Mutating an antibody Fv against a Lachnospiraceae glutaredoxin

The target was glutaredoxin from Lachnospiraceae: MRVTLIGSHLCPDTVAAMNRLLAEGAEIEYKDILSCHRDLREYLNLRDNSPVFDEVRGTDRLGVPCFITEDGTVTLDIADVLGHR

The starting Fv, numbered sequentially along each chain, was: VH: QVQLVQSGAEVKKPGASVKVSCKASGYTFNSHHIHWVRQAPGQGLEWMGWIIPAIPYTNFAQIFQGRVTLTRDTSISTAYMDLNRLKSDDTAVYYCARLEVDEEEYHIVGMDVWGAGTTVTVSS VL: DIQMTQSPSSLSASVGDRVTITCQASQDIDDYLNWYQQQPGKAPKLLIYDASTLQTGVPSRFSGSGSGTDFTFTISSLQPEDIGTYYCQQNHDGYTFGGGTKLEIK

A model of the two together, with the target as the first chain:
Amino acid sequence: MRVTLIGSHLCPDTVAAMNRLLAEGAEIEYKDILSCHRDLREYLNLRDNSPVFDEVRGTDRLGVPCFITEDGTVTLDIADVLGHR
Amino acid sequence: QVQLVQSGAEVKKPGASVKVSCKASGYTFNSHHIHWVRQAPGQGLEWMGWIIPAIPYTNFAQIFQGRVTLTRDTSISTAYMDLNRLKSDDTAVYYCARLEVDEEEYHIVGMDVWGAGTTVTVSS
Amino acid sequence: DIQMTQSPSSLSASVGDRVTITCQASQDIDDYLNWYQQQPGKAPKLLIYDASTLQTGVPSRFSGSGSGTDFTFTISSLQPEDIGTYYCQQNHDGYTFGGGTKLEIK
């Protein structure tokens, strides 16, 4: 399976998600929100506009790790990614 | 004191490979990206790529795709740059540098700490 | 790919002079531009980030300005230790250095 993982290298849950997806044989495109300004802006666009982030907006939580499946589905739940196996 | 200490100078033949090490100290190694930048004699700085040690994950300048490999060993806080199929125009000083970010403001600062550089000479 | 063009490629100035270096991006990079100094025989040193913000410990004679595609780096009063090569670098999309400006003291 192929998935985009948006996260932060300072987030333990991002590291755990990466390890879990690799163990399941996933092909991962990883984007760290603090790699360059383009990656940061792509994350902020999702956080600002996707309904998946409704409970995150207005809090001090980032909503990472965030997953985008091959069909473009955005989810914060790794189970949604792994359930297609 | 934050430091990046690089391995010593290398002399190589065309077609060979080189591995440069970059040992970090004075900070939590996994908390920063490590960038690699080279500088040919008398020339400017050329960005090669970065590694995120905690993940790990790498990204490279297009010109280096397929020739450069970035790795790390977190147990000794060391990043590595491997360049294969060396050509004479790969003769350069190779730097590692730490990326500084401001997490509180979601801000990317820049390469705030650099190694002293590793001279790689490729000659027949 | 974002290209960075610096000018001049070299310049010579006297101690006390005001020195100006420019950098032009091939596309709009907002203010996501850094300036580095490389003294002879040394590794580069970060001076300015986000076009105009001085890195901690950098003397106030150094300044930067600009946004979009046109950026300027200034030394208000040149000192002997300012000899070296100055590089701009965009970090808007990937990382790209300018060609550098070699500064000599006459």
């Amino acid at each position: 399976m192929r998935v985009t993982l948006i996260g932060s290298h300072l987030c333990p849950d991002t590291v755990a998600a990466m390890n879990r997806l690799l163990a399941e044989g996933a092909e991962i495109e990883y984007k760290d929100i603090l790699s360059c300004h383009r990656d940061l802006r792509e994350y902020l666009n999702l956080r600002d506009n996707s309904p998946v982030f409704d409970e995150v907006r207005g809090t001090d939580r980032l909503g990472v790790p965030c997953f985008i499946t091959e069909d473009g589905t955005v989810t914060l739940d790794i189970a949604d990614v792994l359930g297609h196996r | 004191q934050v430091q990046l200490v690089q391995s010593g100078a290398e002399v190589k033949k065309p077609g060979a490979s080189v591995k440069v090490s970059c040992k970090a100290s004075g900070y939590t190694f996994n908390s920063h990206h490590i960038h690699w930048v080279r500088q040919a004699p008398g020339q400017g700085l050329e960005w090669m790529g970065w590694i995120i040690p905690a993940i790990p994950y790498t990204n490279f300048a297009q010109i280096f795709q397929g020739r450069v490999t970035l790795t790390r060993d977190t147990s000794i806080s060391t990043a590595y740059m491997d360049l294969n199929r060396l050509k004479s125009d790969d003769t350069a000083v190779y730097y590692c540098a730490r990326l500084e970010v401001d997490e509180e403001e979601y801000h990317i600062v820049g390469m705030d700490v650099w190694g002293a550089g590793t001279t790689v000479t490729v000659s027949s | 790919d974002i290209q960075m063009t610096q000018s001049p490629s070299s310049l010579s100035a006297s101690v006390g002079d005001r020195v100006t270096i420019t950098c032009q991006a091939s596309q709009d990079i907002d203010d996501y531009l850094n300036w580095y100094q490389q003294q002879p025989g040394k590794a580069p040193k970060l001076l300015i980030y986000d076009a105009s913000t001085l890195q901690t410990g950098v003397p106030s004679r150094f300044s930067g300005s600009g946004s979009g595609t046109d950026f300027t780096f200034t030394i208000s009063s040149l000192q002997p230790e300012d000899i070296g090569t100055y590089y701009c670098q965009q970090n808007h999309d990937g990382y790209t250095f300018g060609g550098g400006t070699k500064l000599e003291i006459k």

All structures were computer models, and all effects on binding were predicted from them rather than measured.

Carrying heavy Y57R, the binder in trial 1 was predicted to bind about as well as the starting design, which remained the current lead. Heavy Tyr57, in CDR-H2, had rested against target Tyr30. Arginine kept that contact and also reached target Met18, while light Tyr32 stopped packing against target Arg41. An aromatic ring thus seemed dispensable at heavy position 57.

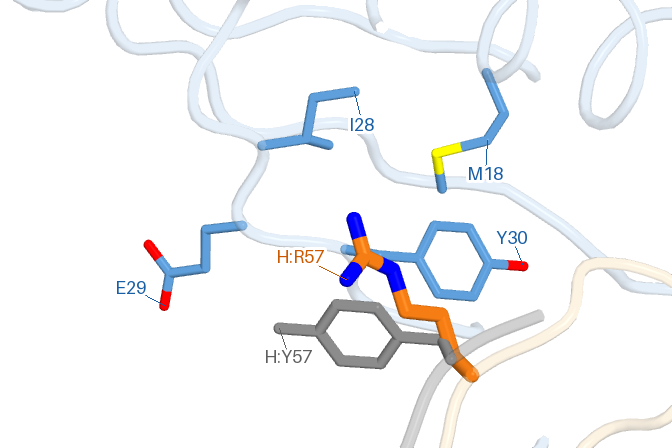
Heavy Y57R is shown with the old side chain in gray, the new one in orange, and target Met18, Ile28, Glu29 and Tyr30 in blue. Each close-up shows one of several predicted models, with close polar atoms joined by dashes; the text follows the consensus of the predictions, so the two can differ.

In trial 2, predicted binding after light Y95L was reduced. Light Tyr95, in CDR-L3, had formed a hydrogen bond to the backbone of Ser35 in a target loop. Leucine, shorter and without a polar group, made no stable contact, which probably explained the loss.

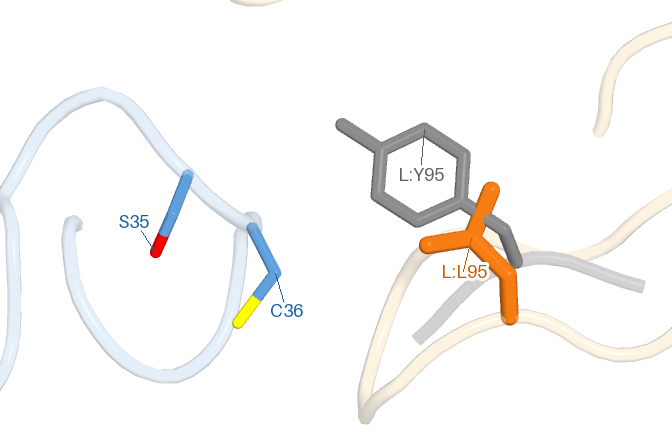
Light Y95L is shown beside target Ser35 and Cys36.

In trial 3, light Y32F left the modelled binder no more or less attracted to the target, and it was not kept. Light Tyr32, in CDR-L1, had lain against His37 and Arg41 of a target helix and hydrogen-bonded to the arginine. Phenylalanine touched only target His37, suggesting that the lost contacts had contributed little.

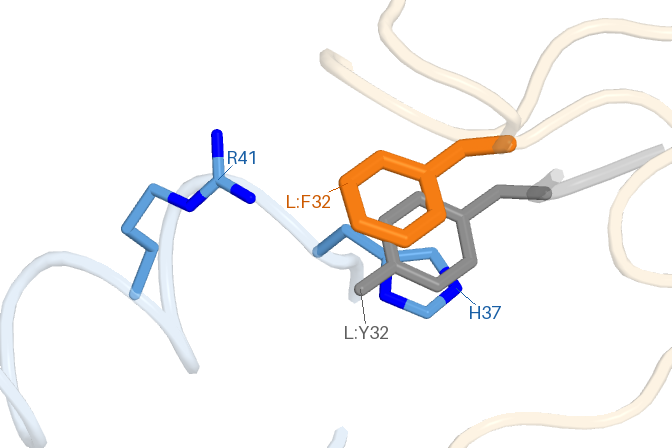
Light Y32F is shown beside target His37 and Arg41.

With heavy I108Q in trial 4, recognition of the target was expected to deteriorate. Heavy Ile108, in CDR-H3, had nestled against target Leu34, Cys36 and His37. Glutamine exchanged this packing for a hydrogen bond to the backbone of target Ser35, and the backbone of light Asn91 gained one to target His37. The new bonds apparently did not repay the loss of nonpolar contact.

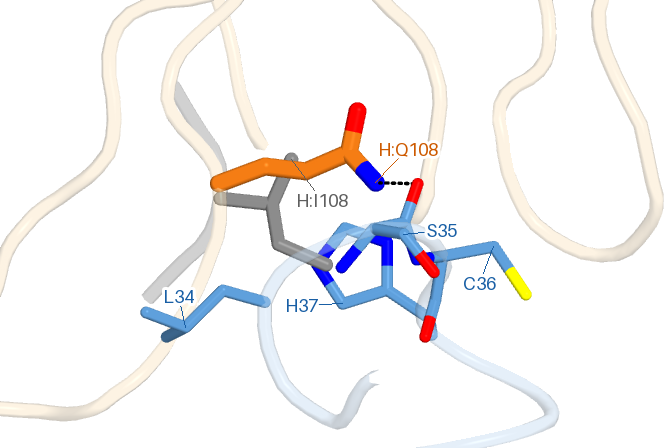
Heavy I108Q is shown among target Leu34, Ser35, Cys36 and His37.

Following heavy Y57F in trial 5, the complex showed impaired predicted binding. Phenylalanine met target Tyr30 as tyrosine had, and heavy Ala54 gained contact with target His9, so the contacts did not explain the decline. Since arginine had been tolerated, the position may have preferred a side chain with a polar group.

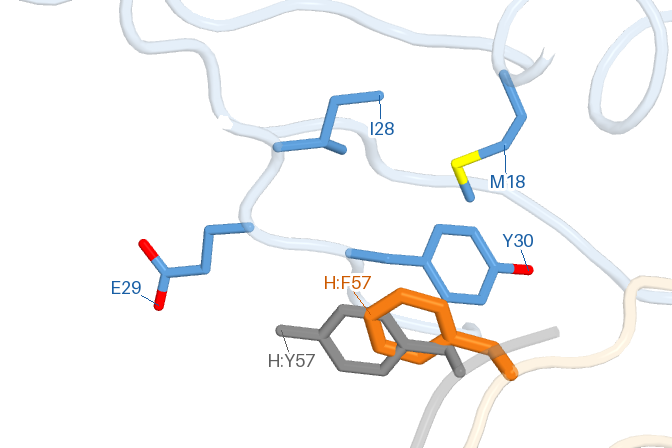
Heavy Y57F is shown near target Met18, Ile28, Glu29 and Tyr30.

Carrying heavy I108H, the binder in trial 6 was predicted to bind far worse than the current lead. The complex could not be modelled reliably, so the new contacts were unknown. Like glutamine, the polar histidine ring was probably a poor substitute for isoleucine against target Leu34, Cys36 and His37.

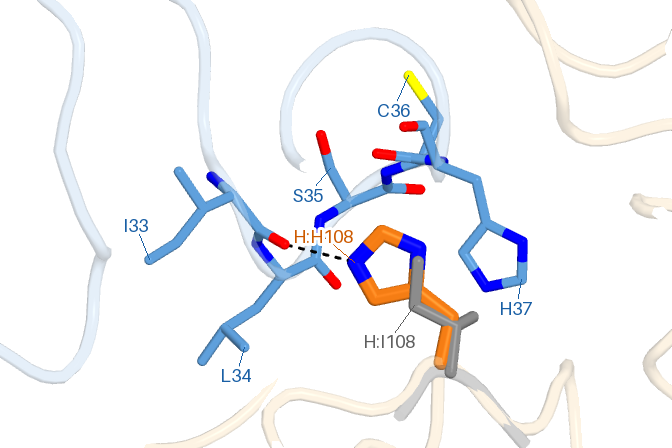
Heavy I108H is shown with the target segment from Ile33 to His37.

In trial 7, computed binding after heavy E103R was essentially unchanged, and the current lead stood. Glutamate and arginine at this CDR-H3 position both leaned on target Leu10. Tolerance of the reversed charge suggested that the contact relied on the aliphatic stem common to both side chains.

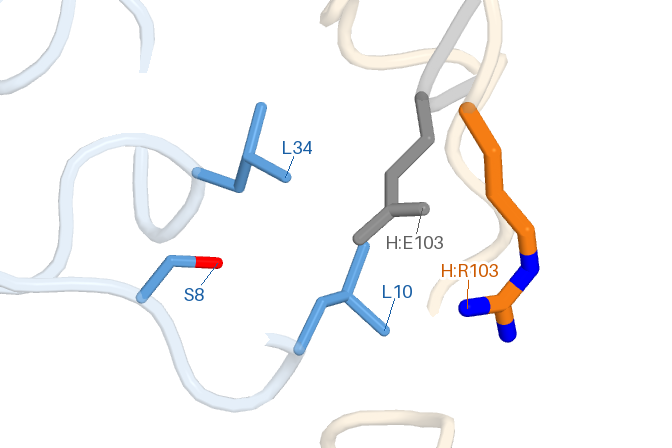
Heavy E103R is shown near target Ser8, Leu10 and Leu34.

In trial 8, heavy E103R + light N91K rendered predicted binding far weaker, and no dependable model of the complex emerged. Light Asn91, in CDR-L3, had packed against target His37 and shared a backbone hydrogen bond with it. Because heavy E103R alone had been neutral, the lysine was the likely cause, perhaps being too long or bringing a charge into a close-fitting site.

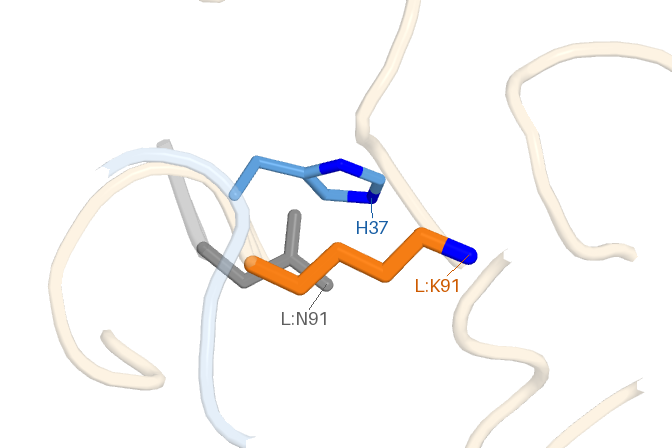
Light N91K is shown beside target His37.

With heavy S31Y in trial 9, recognition was expected to improve, and this variant became the current lead. The backbone of this CDR-H1 residue kept its hydrogen bond to target His9, while the larger side chain reached target Leu10, a plausible source of the gain. Elsewhere, heavy His33 moved its hydrogen bond from target His9 to Ser35, and light Tyr32 lost its packing against target Arg41.

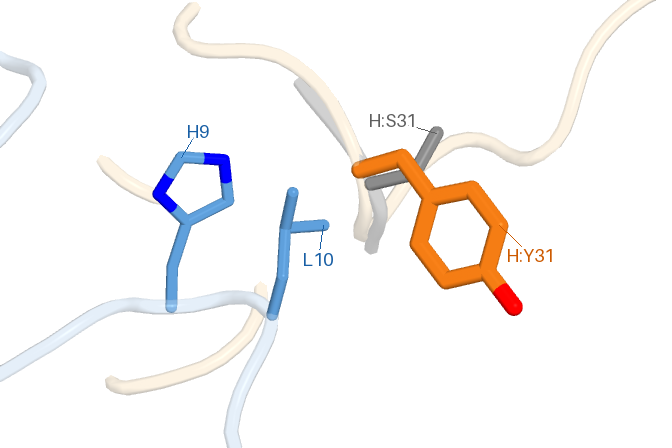
Heavy S31Y is shown beside target His9 and Leu10.

Following heavy I52L + light Y95Q in trial 10, the complex showed severely impaired predicted binding, and its geometry was uncertain. Heavy Ile52, in CDR-H2, had fitted against target His9, Tyr30 and Asp32, while light Tyr95 had bonded to the backbone of target Ser35. Leucine branches differently from isoleucine, and glutamine lacks the ring and reach of tyrosine, so either mutation or both could have been responsible.

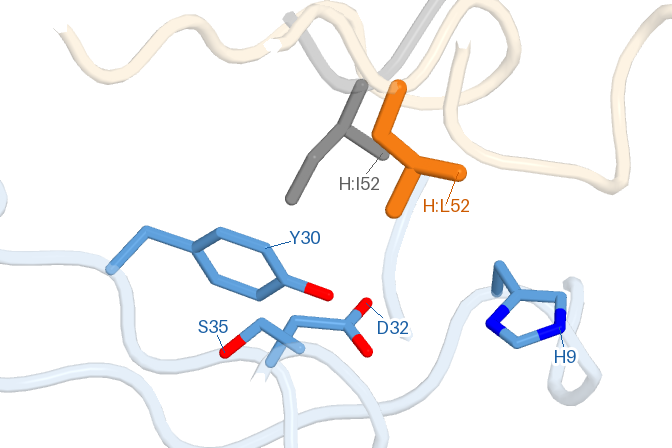
Heavy I52L is shown among target His9, Tyr30, Asp32 and Ser35.

Carrying heavy L99V + light Y95I, the binder in trial 11 fell far below the current lead in predicted binding. Heavy Leu99, in CDR-H3, had only grazed target Leu34 and Ser35, and neither new residue held a lasting contact. New packing by heavy Ile55, Tyr106 and Ile108, against target Val15, Leu40 and Ser35 respectively, did not compensate. The loss of the light Tyr95 hydrogen bond echoed trial 2, although the valine could also have contributed.

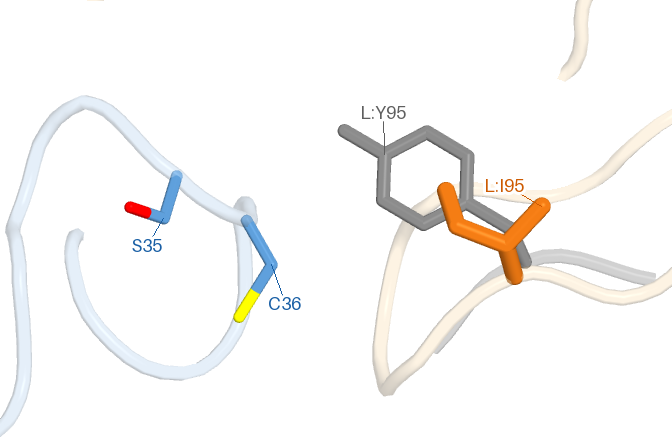
Light Y95I is shown beside target Ser35 and Cys36.

In trial 12, predicted binding after heavy Y57T was about the same, and tyrosine was retained. In the current lead, heavy Tyr57 both touched target Tyr30 and hydrogen-bonded to its backbone. Threonine kept only the packing. The result again suggested that a polar side chain sufficed here, even without that bond.

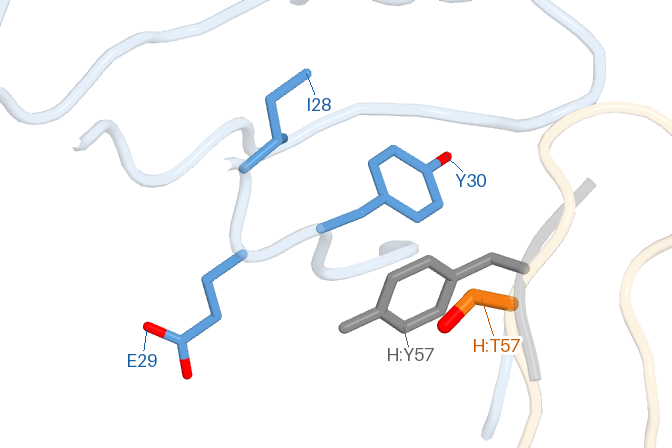
Heavy Y57T is shown near target Ile28, Glu29 and Tyr30.

In trial 13, heavy Y31R + light H92S rendered predicted binding stronger, and both mutations entered the current lead. Heavy Arg31 preserved the backbone bond to target His9 and the contact with target Leu10. Light Ser92, in CDR-L3, kept the backbone-to-backbone bond with target Arg38, but target Arg41 lost both its hydrogen bond to light His92 and its salt bridge with light Asp30. These changes offered no clear reason for the gain, and neither mutation could be credited alone.

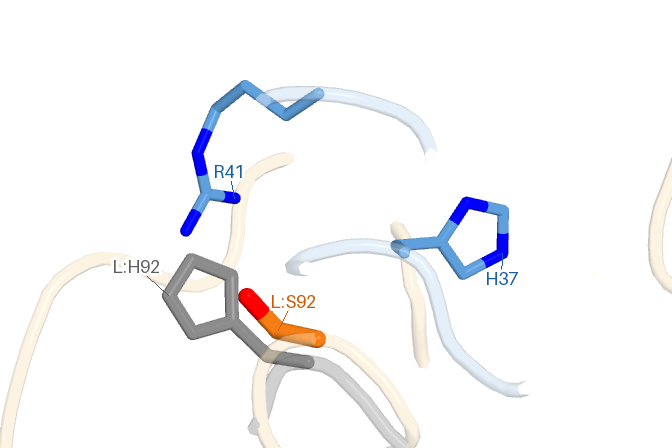
Light H92S is shown near target His37 and Arg41.

With heavy A54G in trial 14, recognition was expected to deteriorate. Heavy Ala54, in CDR-H2, had brushed target His9 and Val15. Glycine kept only the faint contact with target Val15, which heavy Ile55 now also met. The cost may have come from greater loop flexibility, since so little contact was lost.

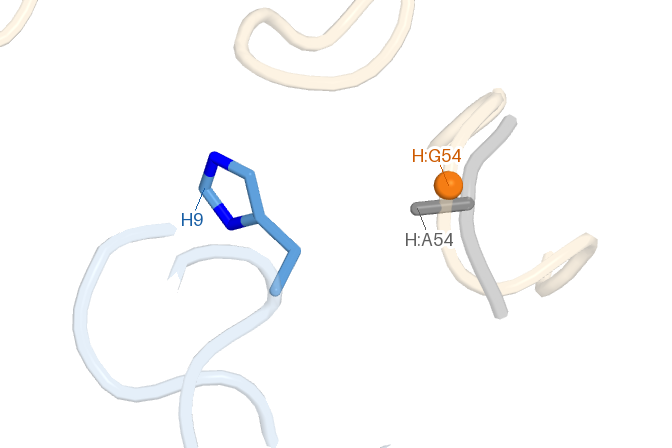
Heavy A54G is shown near target His9.

Following heavy H33P + heavy A54G in trial 15, the complex showed impaired computed binding. Proline in CDR-H1 still lay against target His9 and Ser35 but could not supply the histidine's hydrogen bond to the serine. Light Asn91 lost its contacts with target His37, although heavy Ile55 gained packing against target Val15, and heavy Leu99 and Ile108 against target Ser35. The glycine had already been unfavorable alone, so the proline's effect remained unclear.

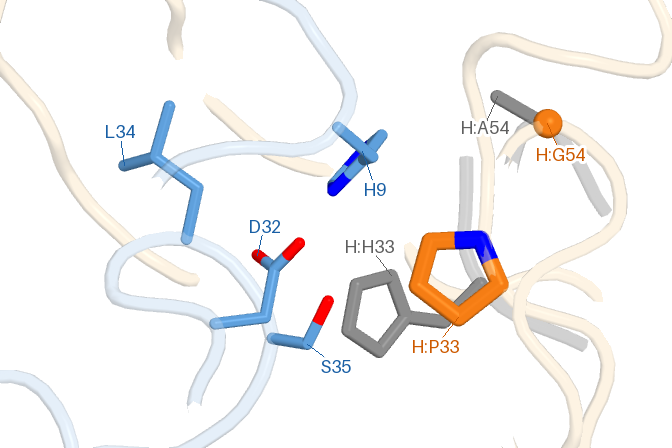
Heavy H33P + heavy A54G is shown with target His9, Asp32, Leu34 and Ser35.

Carrying heavy Y57F, the binder in trial 16 was predicted to bind less well than the current lead. Contact with target Tyr30 persisted, and heavy Ile55 gained contact with target Val15. As in trial 5, no lost contact explained the result, but its recurrence supported a preference for a polar group, possibly one facing solvent.

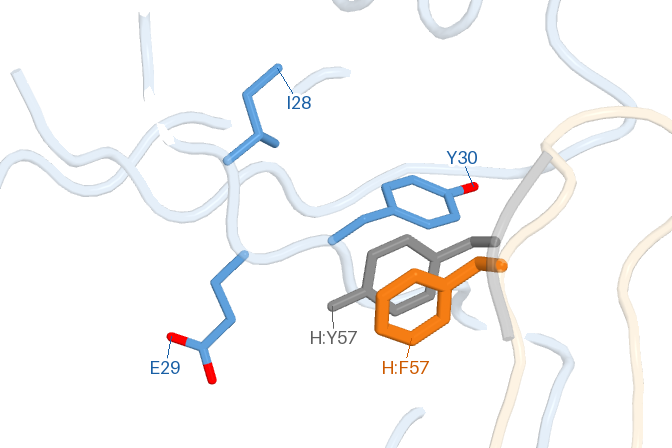
Heavy Y57F is shown near target Ile28, Glu29 and Tyr30.

In trial 17, predicted binding after light Y32H was improved, and the mutation joined the current lead. Tyrosine had by now only packed against target His37. Histidine kept that packing and added a hydrogen bond to the same residue, while light Asn91 ceased to pack there. Since phenylalanine had earlier made no difference, the new bond from a ring nitrogen was the likely benefit.

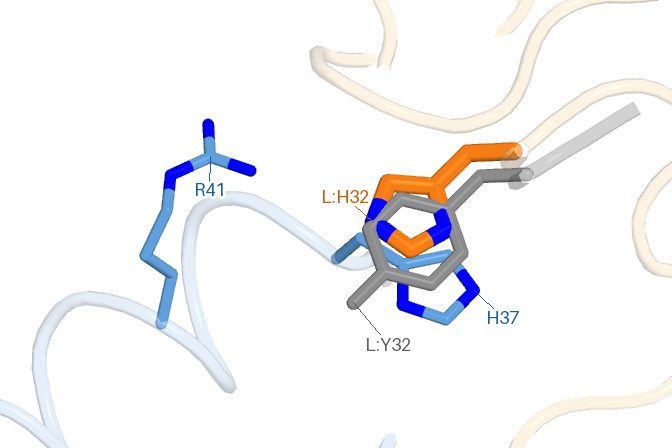
Light Y32H is shown beside target His37 and Arg41.

In trial 18, heavy E103N + light Y95H rendered predicted binding much weaker. Heavy Asn103 still touched target Leu10. Light His95 kept the bond to the backbone of target Ser35 but lost the contact that tyrosine made with target Cys36 in the current lead. Heavy Trp50 also lost target Cys36, heavy Tyr106 lost target Leu34, and the heavy His33 bond returned from target Ser35 to His9. A hydrogen bond alone may therefore have been insufficient at light position 95, though neither mutation was tested separately.

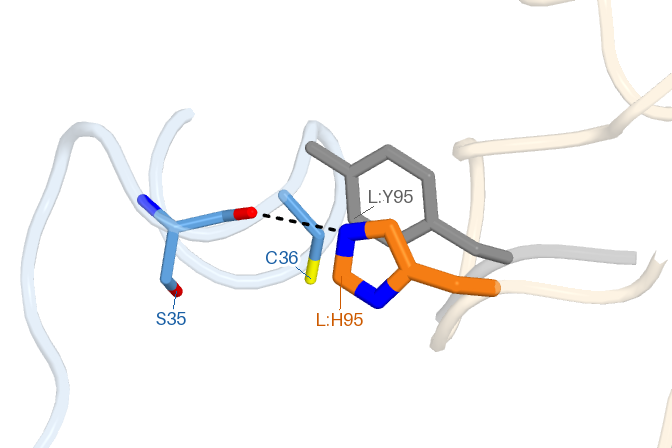
Light Y95H is shown beside target Ser35 and Cys36.

The best design was that of trial 17, which differed from the start by heavy S31R + light Y32H + light H92S and was predicted to bind far better.

Its sequence was: VH: QVQLVQSGAEVKKPGASVKVSCKASGYTFNRHHIHWVRQAPGQGLEWMGWIIPAIPYTNFAQIFQGRVTLTRDTSISTAYMDLNRLKSDDTAVYYCARLEVDEEEYHIVGMDVWGAGTTVTVSS VL: DIQMTQSPSSLSASVGDRVTITCQASQDIDDHLNWYQQQPGKAPKLLIYDASTLQTGVPSRFSGSGSGTDFTFTISSLQPEDIGTYYCQQNSDGYTFGGGTKLEIK

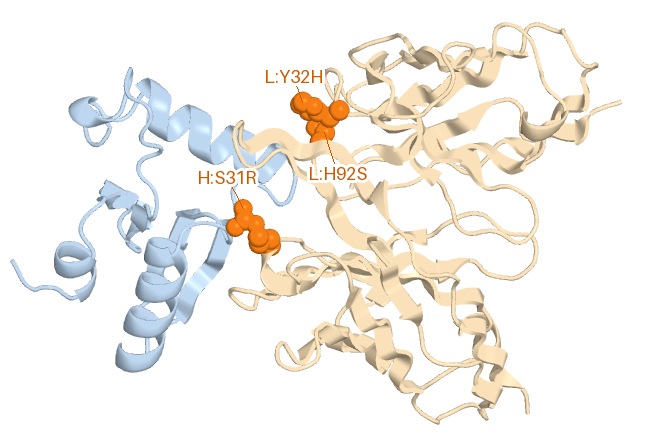
The final complex is shown with the target in pale blue, the binder in pale orange, and the side chains that differ from the start as orange spheres.

Overall, the predictions favored a binder that gripped the target from Leu34 to Arg38. Nonpolar isoleucine suited heavy position 108, tyrosine supplied both packing and a hydrogen bond at light position 95, and histidine at light position 32 did the same against target His37. Light Asn91 and Ser92 added backbone bonds, and light Asp93 formed a salt bridge with target Arg38, whereas contacts with target Arg41 appeared dispensable. Around target His9, Leu10 and Tyr30, the favored design retained heavy His33, Ile52 and Ile55, with a side chain at heavy position 31 long enough to reach the leucine and one bearing a polar group at heavy position 57.

The predictions disfavored polar replacements for heavy Ile108, phenylalanine at heavy position 57, glycine at heavy position 54 and, most likely, lysine at light position 91. Every variant that gave up light Tyr95, alone or alongside another mutation, was predicted to bind less well.